Nanobody mutations against a phosphopantetheinyl transferase

The target is phosphopantetheinyl transferase from Thiohalophilus: MRESEIRLLYINLDPAKIDPETLAAWLGQLPERKQAQIRKHQHHANRVQSTLGWRLVEQAMHQLGFADFTLAAVDFNSPHKSGSAFPADFNISHSGNLVCAAALRDARLGIDVERIRPLKSDVIHKYLNGNEAQQCENEPARFFDFWTQKEAIIKAHGQEGIVRLREVELLNDQGRFADKTWYLTPLHLADGYAGHIATDCPTTRLEIEKVDPYQVRK

The starting nanobody, numbered sequentially along its chain, is: QVQLQESGGGLVQAGGSLRLSCAASGTIDPNYDMGWYRQAPGKERELVAGIDSDGTTFYADSVKGRFTISRDNAKNTVYLQMNSLKPEDTAVYYCAVFIYDDGSRNFFNDYWGQGTQVTVSS

Predicted complex (target, then binder):
């Protein structure tokens, strides 16, 4: 594994407050196929989050030096896969007011962010083992800390999906999943959120940029 | 809201076959992963088989070669064909659906069935 640099771009805004004309302008900058997929979302806020997430992917990939990268080359049929012909990986996550995209050369990458919130009954035990579940008693932040670690690893793996989340074994800043070691980096992008990046390389640098969505280049 | 309706469980002799179905009600985008899980008394729930939105499958080692998962996206239904059943396969079987939004997963977009009993007599 080589030392590498993760590019993380994020936006912090209330997606419900973006007017329809602004969304239309942002959406129009995406490939027609992605525009059609985003328009299928029932809720305006989800359309904003999706639109901004994919615009951030383009910007992150350009910042990694892939000036010719376009979303036209991406396979949008696999919601947790990053399908690209470029020697890089990227991933999106959004929750609440956060929209995030991360990209990395020559390695696999997953990102997950979650607004910390009260948990519904028995959810903890559906997804965490007994030791992890015990640590989360009455502490939703601890649950989302475990959750974002496991989900980031699953997304970085990119196959067989979330169905195997209970099989992820966490120890310190690493996880074991699919007979492979995954390396975790905690994210502290905003108060009230949990987040992690997972990679399959052991040494990474994390470059974080908060983006103004009105200043994202065409 | 998505509701899951499981069917196909029951009692079968060792060596027999059963086919489980899990139908999702409501309108859902075909971008979802689905899994069959099982839980025997006194044991933790374990994944048996999974299938993602592009048809990629996973099987637990204990069922490989005997169980087949498949999906019919037009009916929003996932099937688990269980052949060469053993008494060790006796459990309550649950389906779960995980809906993704543009490669991101909202925690509240997961749904679980109530379970169906499979009993394999020796």
């Amino acid at each position: 594994m080589r030392e590498s640099e993760i590019r993380l771009l994020y936006i912090n805004l209330d997606p419900a407050k973006i007017d329809p004309e602004t969304l239309a302008a942002w959406l129009g900058q995406l490939p027609e196929r992605k525009q059609a997929q985003i328009r299928k979302h029932q809720h305006h806020a989800n359309r904003v989050q999706s639109t901004l997430g994919w615009r951030l992917v383009e910007q992150a990939m350009h910042q990694l030096g892939f000036a010719d990268f376009t979303l036209a080359a991406v396979d949008f049929n696999s919601p947790h896969k990053s399908g690209s012909a470029f020697p890089a990986d990227f991933n999106i996550s959004h929750s609440g007011n956060l929209v995030c995209a991360a990209a990395l050369r020559d390695a696999r990458l997953g990102i997950d962010v979650e607004r910390i919130r009260p948990l519904k009954s028995d959810v903890i035990h559906k997804y965490l083992n007994g030791n992890e579940a015990q640590q989360c008693e009455n502490e939703p932040a601890r649950f989302f800390d475990f959750w974002t670690q496991k989900e980031a690893i699953i997304k970085a793996h990119g196959q067989e999906g979330i169905v195997r989340l209970r099989e992820v074994e966490l120890l310190n800043d690493q996880g074991r999943f699919a007979d492979k070691t995954w390396y975790l980096t905690p994210l502290h992008l905003a108060d009230g959120y949990a987040g992690h990046i997972a990679t399959d390389c052991p040494t990474t640098r994390l470059e974080i940029e908060k983006v103004d969505p009105y200043q994202v280049r065409k | 809201q998505v509701q899951l309706q499981e069917s196909g469980g029951g009692l079968v002799q060792a060596g027999g076959s059963l086919r489980l179905s899990c139908a999702a009600s409501g309108t859902i985008d075909p971008n979802y992963d689905m899994g069959w899980y099982r839980q025997a008394p006194g044991k933790e729930r374990e994944l048996v088989a999974g299938i993602d939105s592009d048809g990629t499958t996973f099987y637990a080692d204990s069922v490989k070669g005997r169980f087949t998962i498949s999906r019919d996206n037009a009916k929003n239904t996932v099937y688990l064909q269980m052949n060469s059943l053993k008494p060790e396969d006796t459990a309550v079987y649950y389906c779960a659906v995980f809906i993704y939004d543009d490669g991101s997963r909202n925690f509240f977009n997961d749904y679980w069935g109530q379970g169906t009993q499979v009993t394999v007599s020796s």

All structures and binding effects here are computed, not measured.

1. Should I expect R105->L to boost binding over the parent, the best design so far? No, a steep decline is predicted. In the binder's CDR3, R105 lies against target W147 and I162. Leucine might seem to suit these hydrophobic neighbours, yet the mutant finds no reliable pose, suggesting that arginine's reach or charge matters. R105 stays.

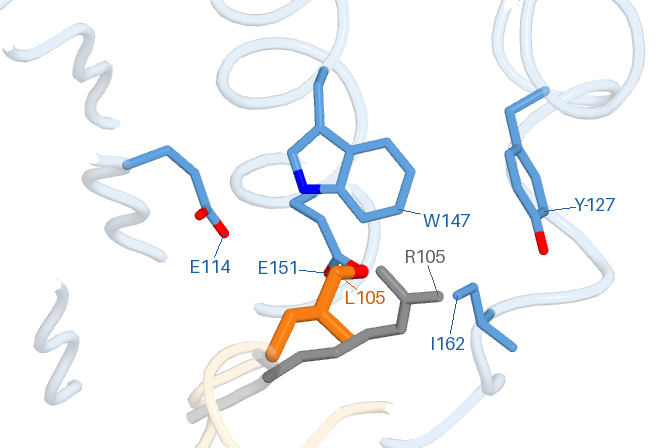
R105->L, with the old side chain gray, the new one orange, and target E114, Y127, W147, E151 and I162 blue. Only one of the repeated predictions is pictured each time, with dashes for its possible hydrogen bonds; some don't hold up in repeat predictions, and the text doesn't count them.

2. True or false: the D101->S/G103->A/D110->S mutant is predicted to bind less tightly than the parent. True, much less tightly. In the parent's CDR3, D101 hydrogen-bonds to target H41, the G103 backbone to target K155, and D110 to target Y127. The mutant cannot be placed with confidence and is dropped. Serine may be too short, or alanine may crowd the loop, but these effects cannot be separated.

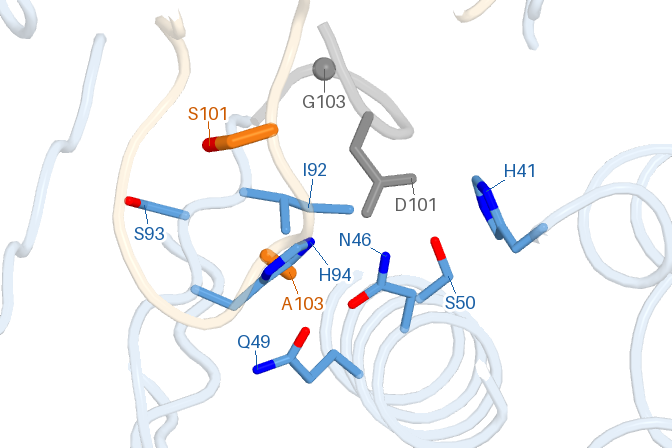
G103->A and D101->S overlaid on the parent's pose, near target H41, S50, I92 and H94.

3. Is predicted binding gained or reduced with F58->D? Reduced, and greatly. F58 in CDR2 rests against target R164. Aspartate could in principle pair with that arginine, but no dependable complex emerges. The site probably favors a broad ring over a small charged group, and the parent keeps F58.

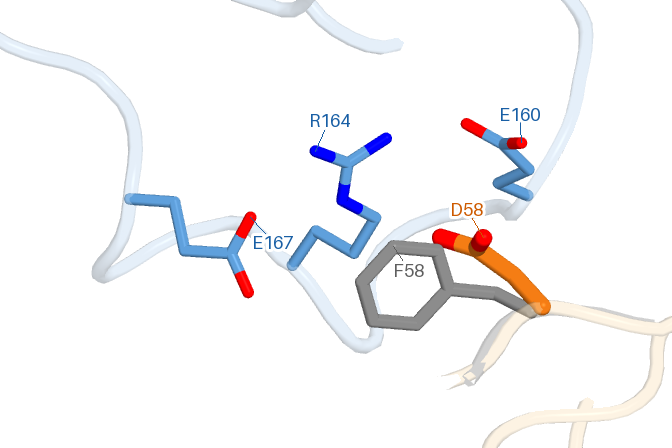
F58->D overlaid on the parent's pose, near target E160, R164 and E167.

4. Which direction does the computed affinity move with D52->N? Upward. This CDR2 residue touches target H80 both before and after, while binder Y100 and S104 lose contact with target P79 and S93, respectively. The contacts do not explain the gain, though removing a negative charge near target E160 may help. This mutant becomes the parent.

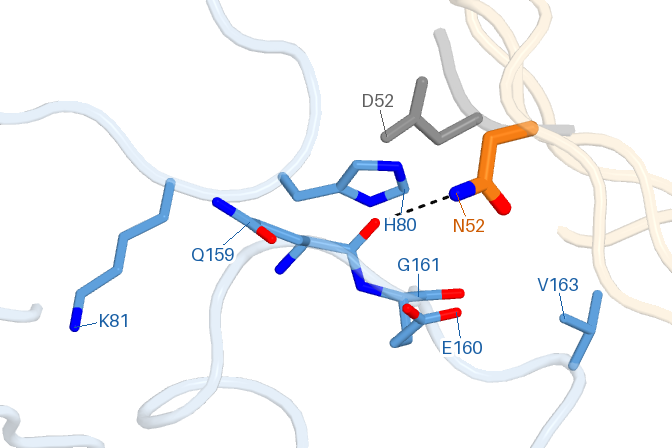
D52->N beside target H80, K81, Q159 and E160.

5. How should the D102->E mutant be ranked against the parent in predicted binding? Far below it. D102 in CDR3 forms a salt bridge with target K34 and a hydrogen bond with target W54. Glutamate keeps the charge but yields no convincing pose, so its extra methylene probably spoils a close fit. D102 is retained.

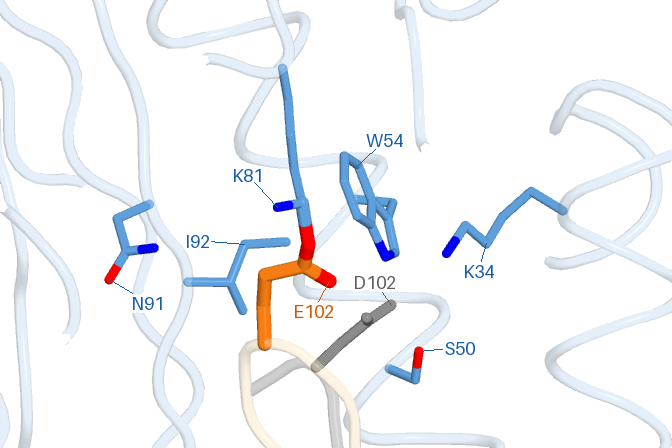
D102->E among target K34, S50, W54 and I92.

6. Should I expect F98->L/G103->T/R105->Y to boost binding? No, expect a large decline. In the parent's CDR3, F98 covers target I162 and V163, and G103 only grazes target I92, S93, H94 and K155. Binder R105 meets target W147 and I162 and now forms a salt bridge with E151, which tyrosine cannot make. That loss would fit the R105->L result, but any of these mutations could contribute. The mutant has no reliable pose and is set aside.

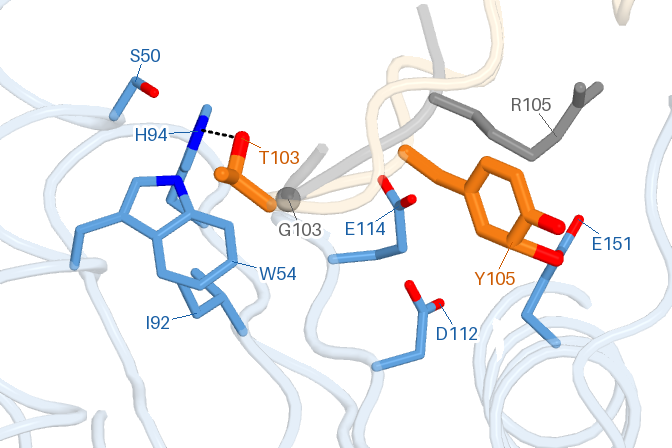
R105->Y and G103->T near target I92, H94, E114 and E151.

7. True or false: the F108->E mutant is predicted to bind less tightly than the parent. False; its modelled binding is tighter. F108 in CDR3 has no lasting target contact in the parent, whereas glutamate forms a salt bridge with target R117. Trading an idle ring for a complementary charge likely explains the gain, and E108 is carried forward.

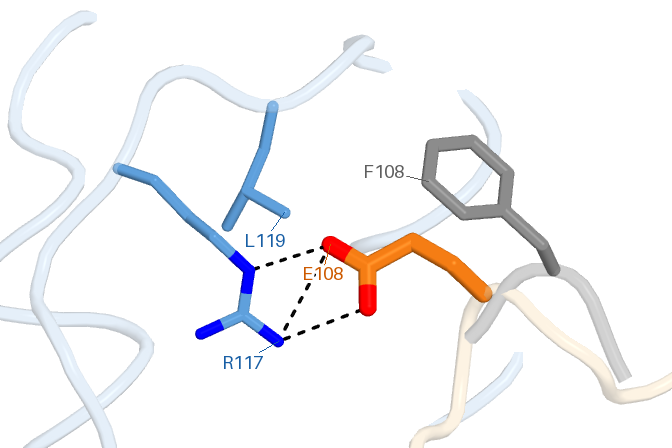
F108->E beside target R117 and L119.

8. Is predicted binding gained or reduced with F98->I? Sharply reduced. Isoleucine touches target I162 and V163 just as phenylalanine does, and binder S104 even gains contact with target H94, so the contacts leave the loss unexplained. A flat ring may fill this hydrophobic patch better than a smaller, branched chain. F98 stays.

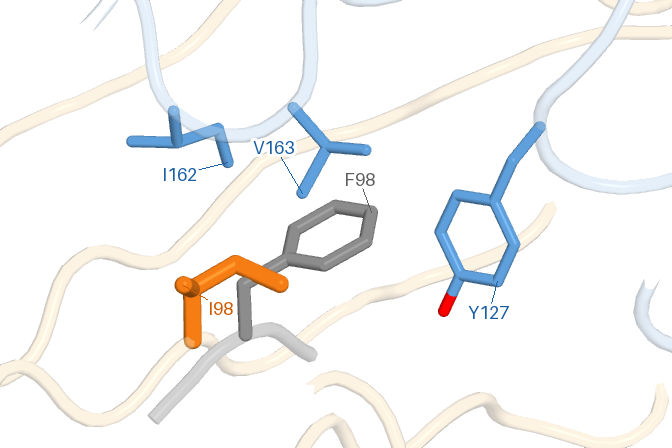
F98->I beside target Y127, I162 and V163.

9. Which direction does the computed affinity move with M34->V/S104->H/F107->L? Upward. In CDR3, S104 only brushes target H94, whereas histidine lies against both I92 and H94 and hydrogen-bonds to the I92 backbone. Binder L107 keeps phenylalanine's contacts with target V123, Y127, F143, F144 and W147, but not L119. Position 34 in CDR1 scarcely reaches target V163 either way, and binder D102 loses its packing against target W54. H104 is a plausible source of the gain but is not tested alone. All three mutations pass into the new parent.

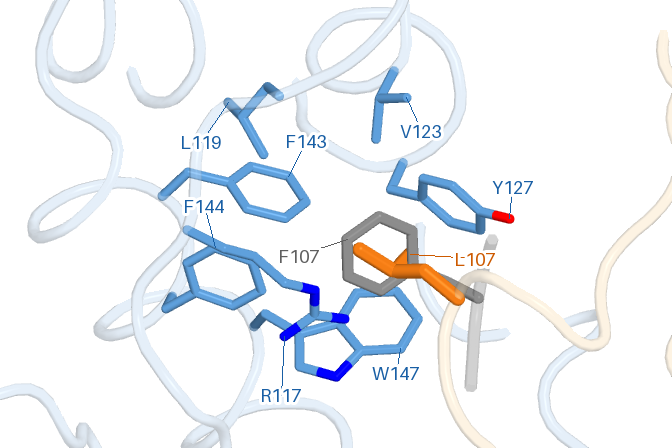
F107->L among target L119, V123, Y127, F143, F144 and W147.

10. How should the F58->N/H104->S/L107->P mutant be ranked against the parent in predicted binding? Far below it. N58 gives up the ring's contacts with target R164 and E167. S104 exchanges histidine's hold on target I92 and H94 for a hydrogen bond to K155, and P107 loses target Y127. Binder D102 picks up target I92 and H94, but framework residues Y37, E44 and L47 all shed contacts. The damage may be shared among the mutations, and none is kept.

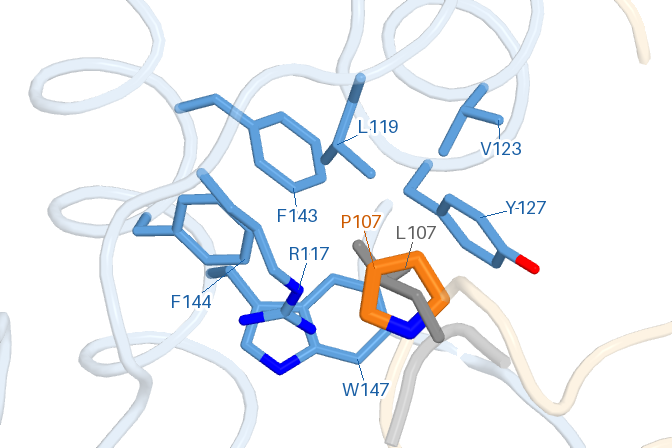
L107->P among target V123, Y127, F143, F144 and W147.

11. Should I expect L107->A to boost binding? No, expect a decline. Alanine still touches target Y127 and W147 but no longer reaches V123, F143 or F144. Binder Y100 also loses its hydrogen bond to the backbone of target I162. A methyl group probably leaves this hydrophobic pocket underfilled, and L107 remains.

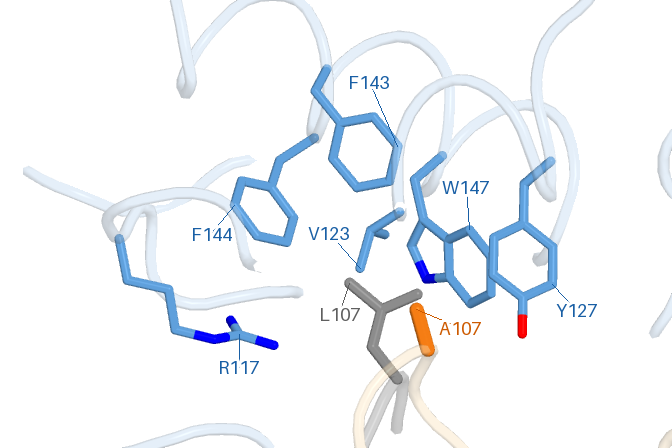
L107->A with target V123, Y127, F143, F144 and W147.

12. True or false: the D33->P mutant is predicted to bind less tightly than the parent. True, by a wide margin. D33 in CDR1 sits against target H80 and hydrogen-bonds to it. Proline touches target G161 instead, and binder N52 also loses H80. New contacts elsewhere, such as binder Y100 with target E160, apparently cannot replace this polar anchor. D33 is kept.

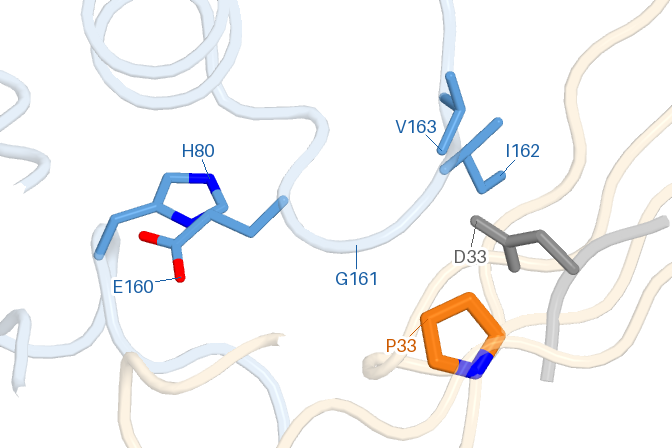
D33->P near target H80, E160 and G161.

13. Is predicted binding gained or reduced with G50->A/N52->G/L107->H? Heavily reduced. In the parent's CDR2, G50 makes no consistent contact and N52 touches target H80, while L107 in CDR3 fills the hydrophobic pocket. Glycine removes the side chain at 52, and histidine may be too polar for the pocket. With no trustworthy pose for the mutant, the cause stays uncertain, and the parent stands.

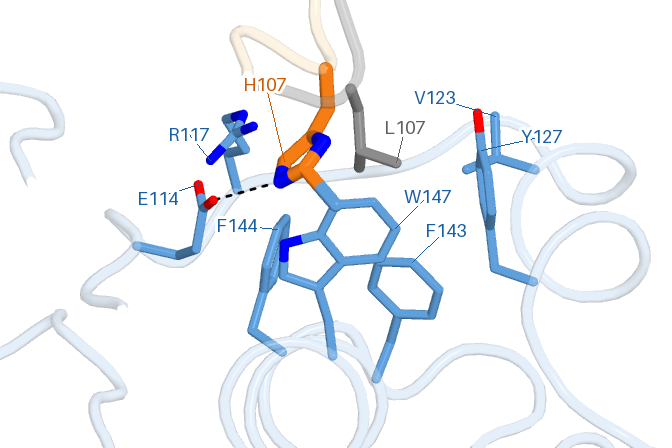
L107->H among target V123, Y127, F143, F144 and W147.

14. Which direction does the computed affinity move with G35->L/L107->M/D110->Y? Steeply downward. G35 in CDR1 hardly meets target V163, whereas leucine presses on target I162. M107 loses target V123. Y110 gives up aspartate's hydrogen bond to target Y127 for one to E151 and adds contact with W147 and V163. The pose shifts, and binder Y37 and Y100 lose their hydrogen bonds to the target backbone. Added bulk may be pushing the nanobody out of place, though no single mutation can be blamed. The mutant is discarded.

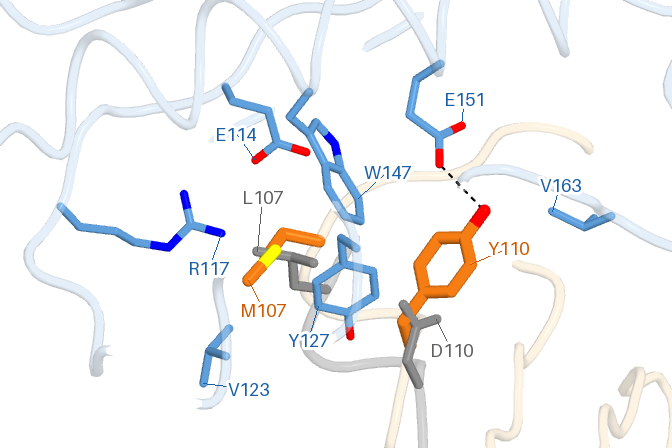
L107->M and D110->Y near target V123, Y127, W147, E151 and V163.

15. How should the F98->S mutant be ranked against the parent in predicted binding? Far below it. Serine keeps contact with target I162 but loses V163, and binder D33 and Y37 let go of target H80 and R166, respectively. Together with F98->I, this suggests that the site needs the ring's size and shape, since hydrophobicity alone is not enough. F98 stays.

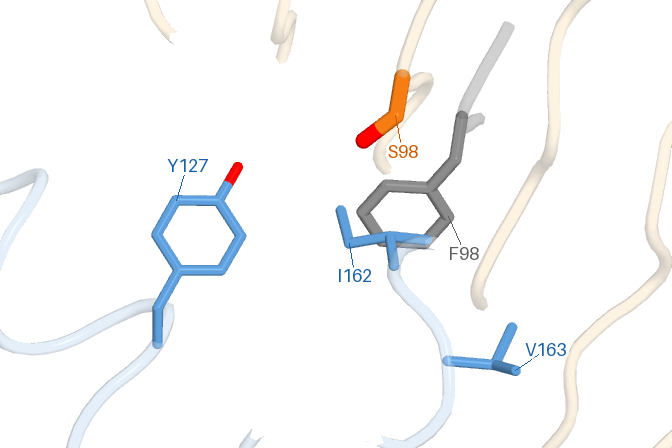
F98->S beside target Y127, I162 and V163.

The best design carries M34->V/D52->N/S104->H/F107->L/F108->E and is predicted to bind far better than the start, with a confidently modelled interface: QVQLQESGGGLVQAGGSLRLSCAASGTIDPNYDVGWYRQAPGKERELVAGINSDGTTFYADSVKGRFTISRDNAKNTVYLQMNSLKPEDTAVYYCAVFIYDDGHRNLENDYWGQGTQVTVSS

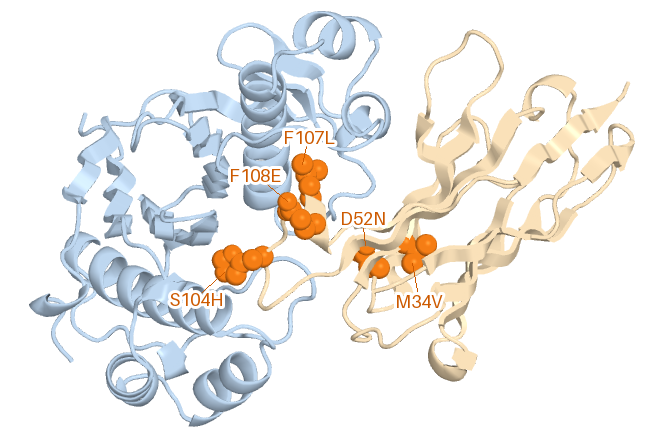
The final complex, with the target pale blue, the binder pale orange and the side chains that differ from the start as orange spheres.

Against this target, the predictions favor well-fitted hydrophobic contacts: an aromatic ring at binder position 98 on target I162 and V163, another at 58 against target R164, and a sizeable nonpolar side chain such as leucine at 107, in the target pocket lined by V123, Y127, F143, F144 and W147. Around these, they favor matched polar groups, with binder D102, R105 and E108 pairing with target K34, E151 and R117, respectively, and binder D33 and a neutral N52 meeting target H80. Binder H104 appears to suit target I92 and H94, though it is tested only in combination. Binder Y37, E44, L47, Y100, D101, D110 and W112 also support the modelled interface, but none is varied alone.

The predictions argue against replacing the rings at 58 and 98 with smaller groups, shrinking 107 to alanine, lengthening D102, removing the charge at 105 or putting proline at 33. Extra bulk at 35, 103 and 110 is also suspect, although that evidence comes only from combined mutations.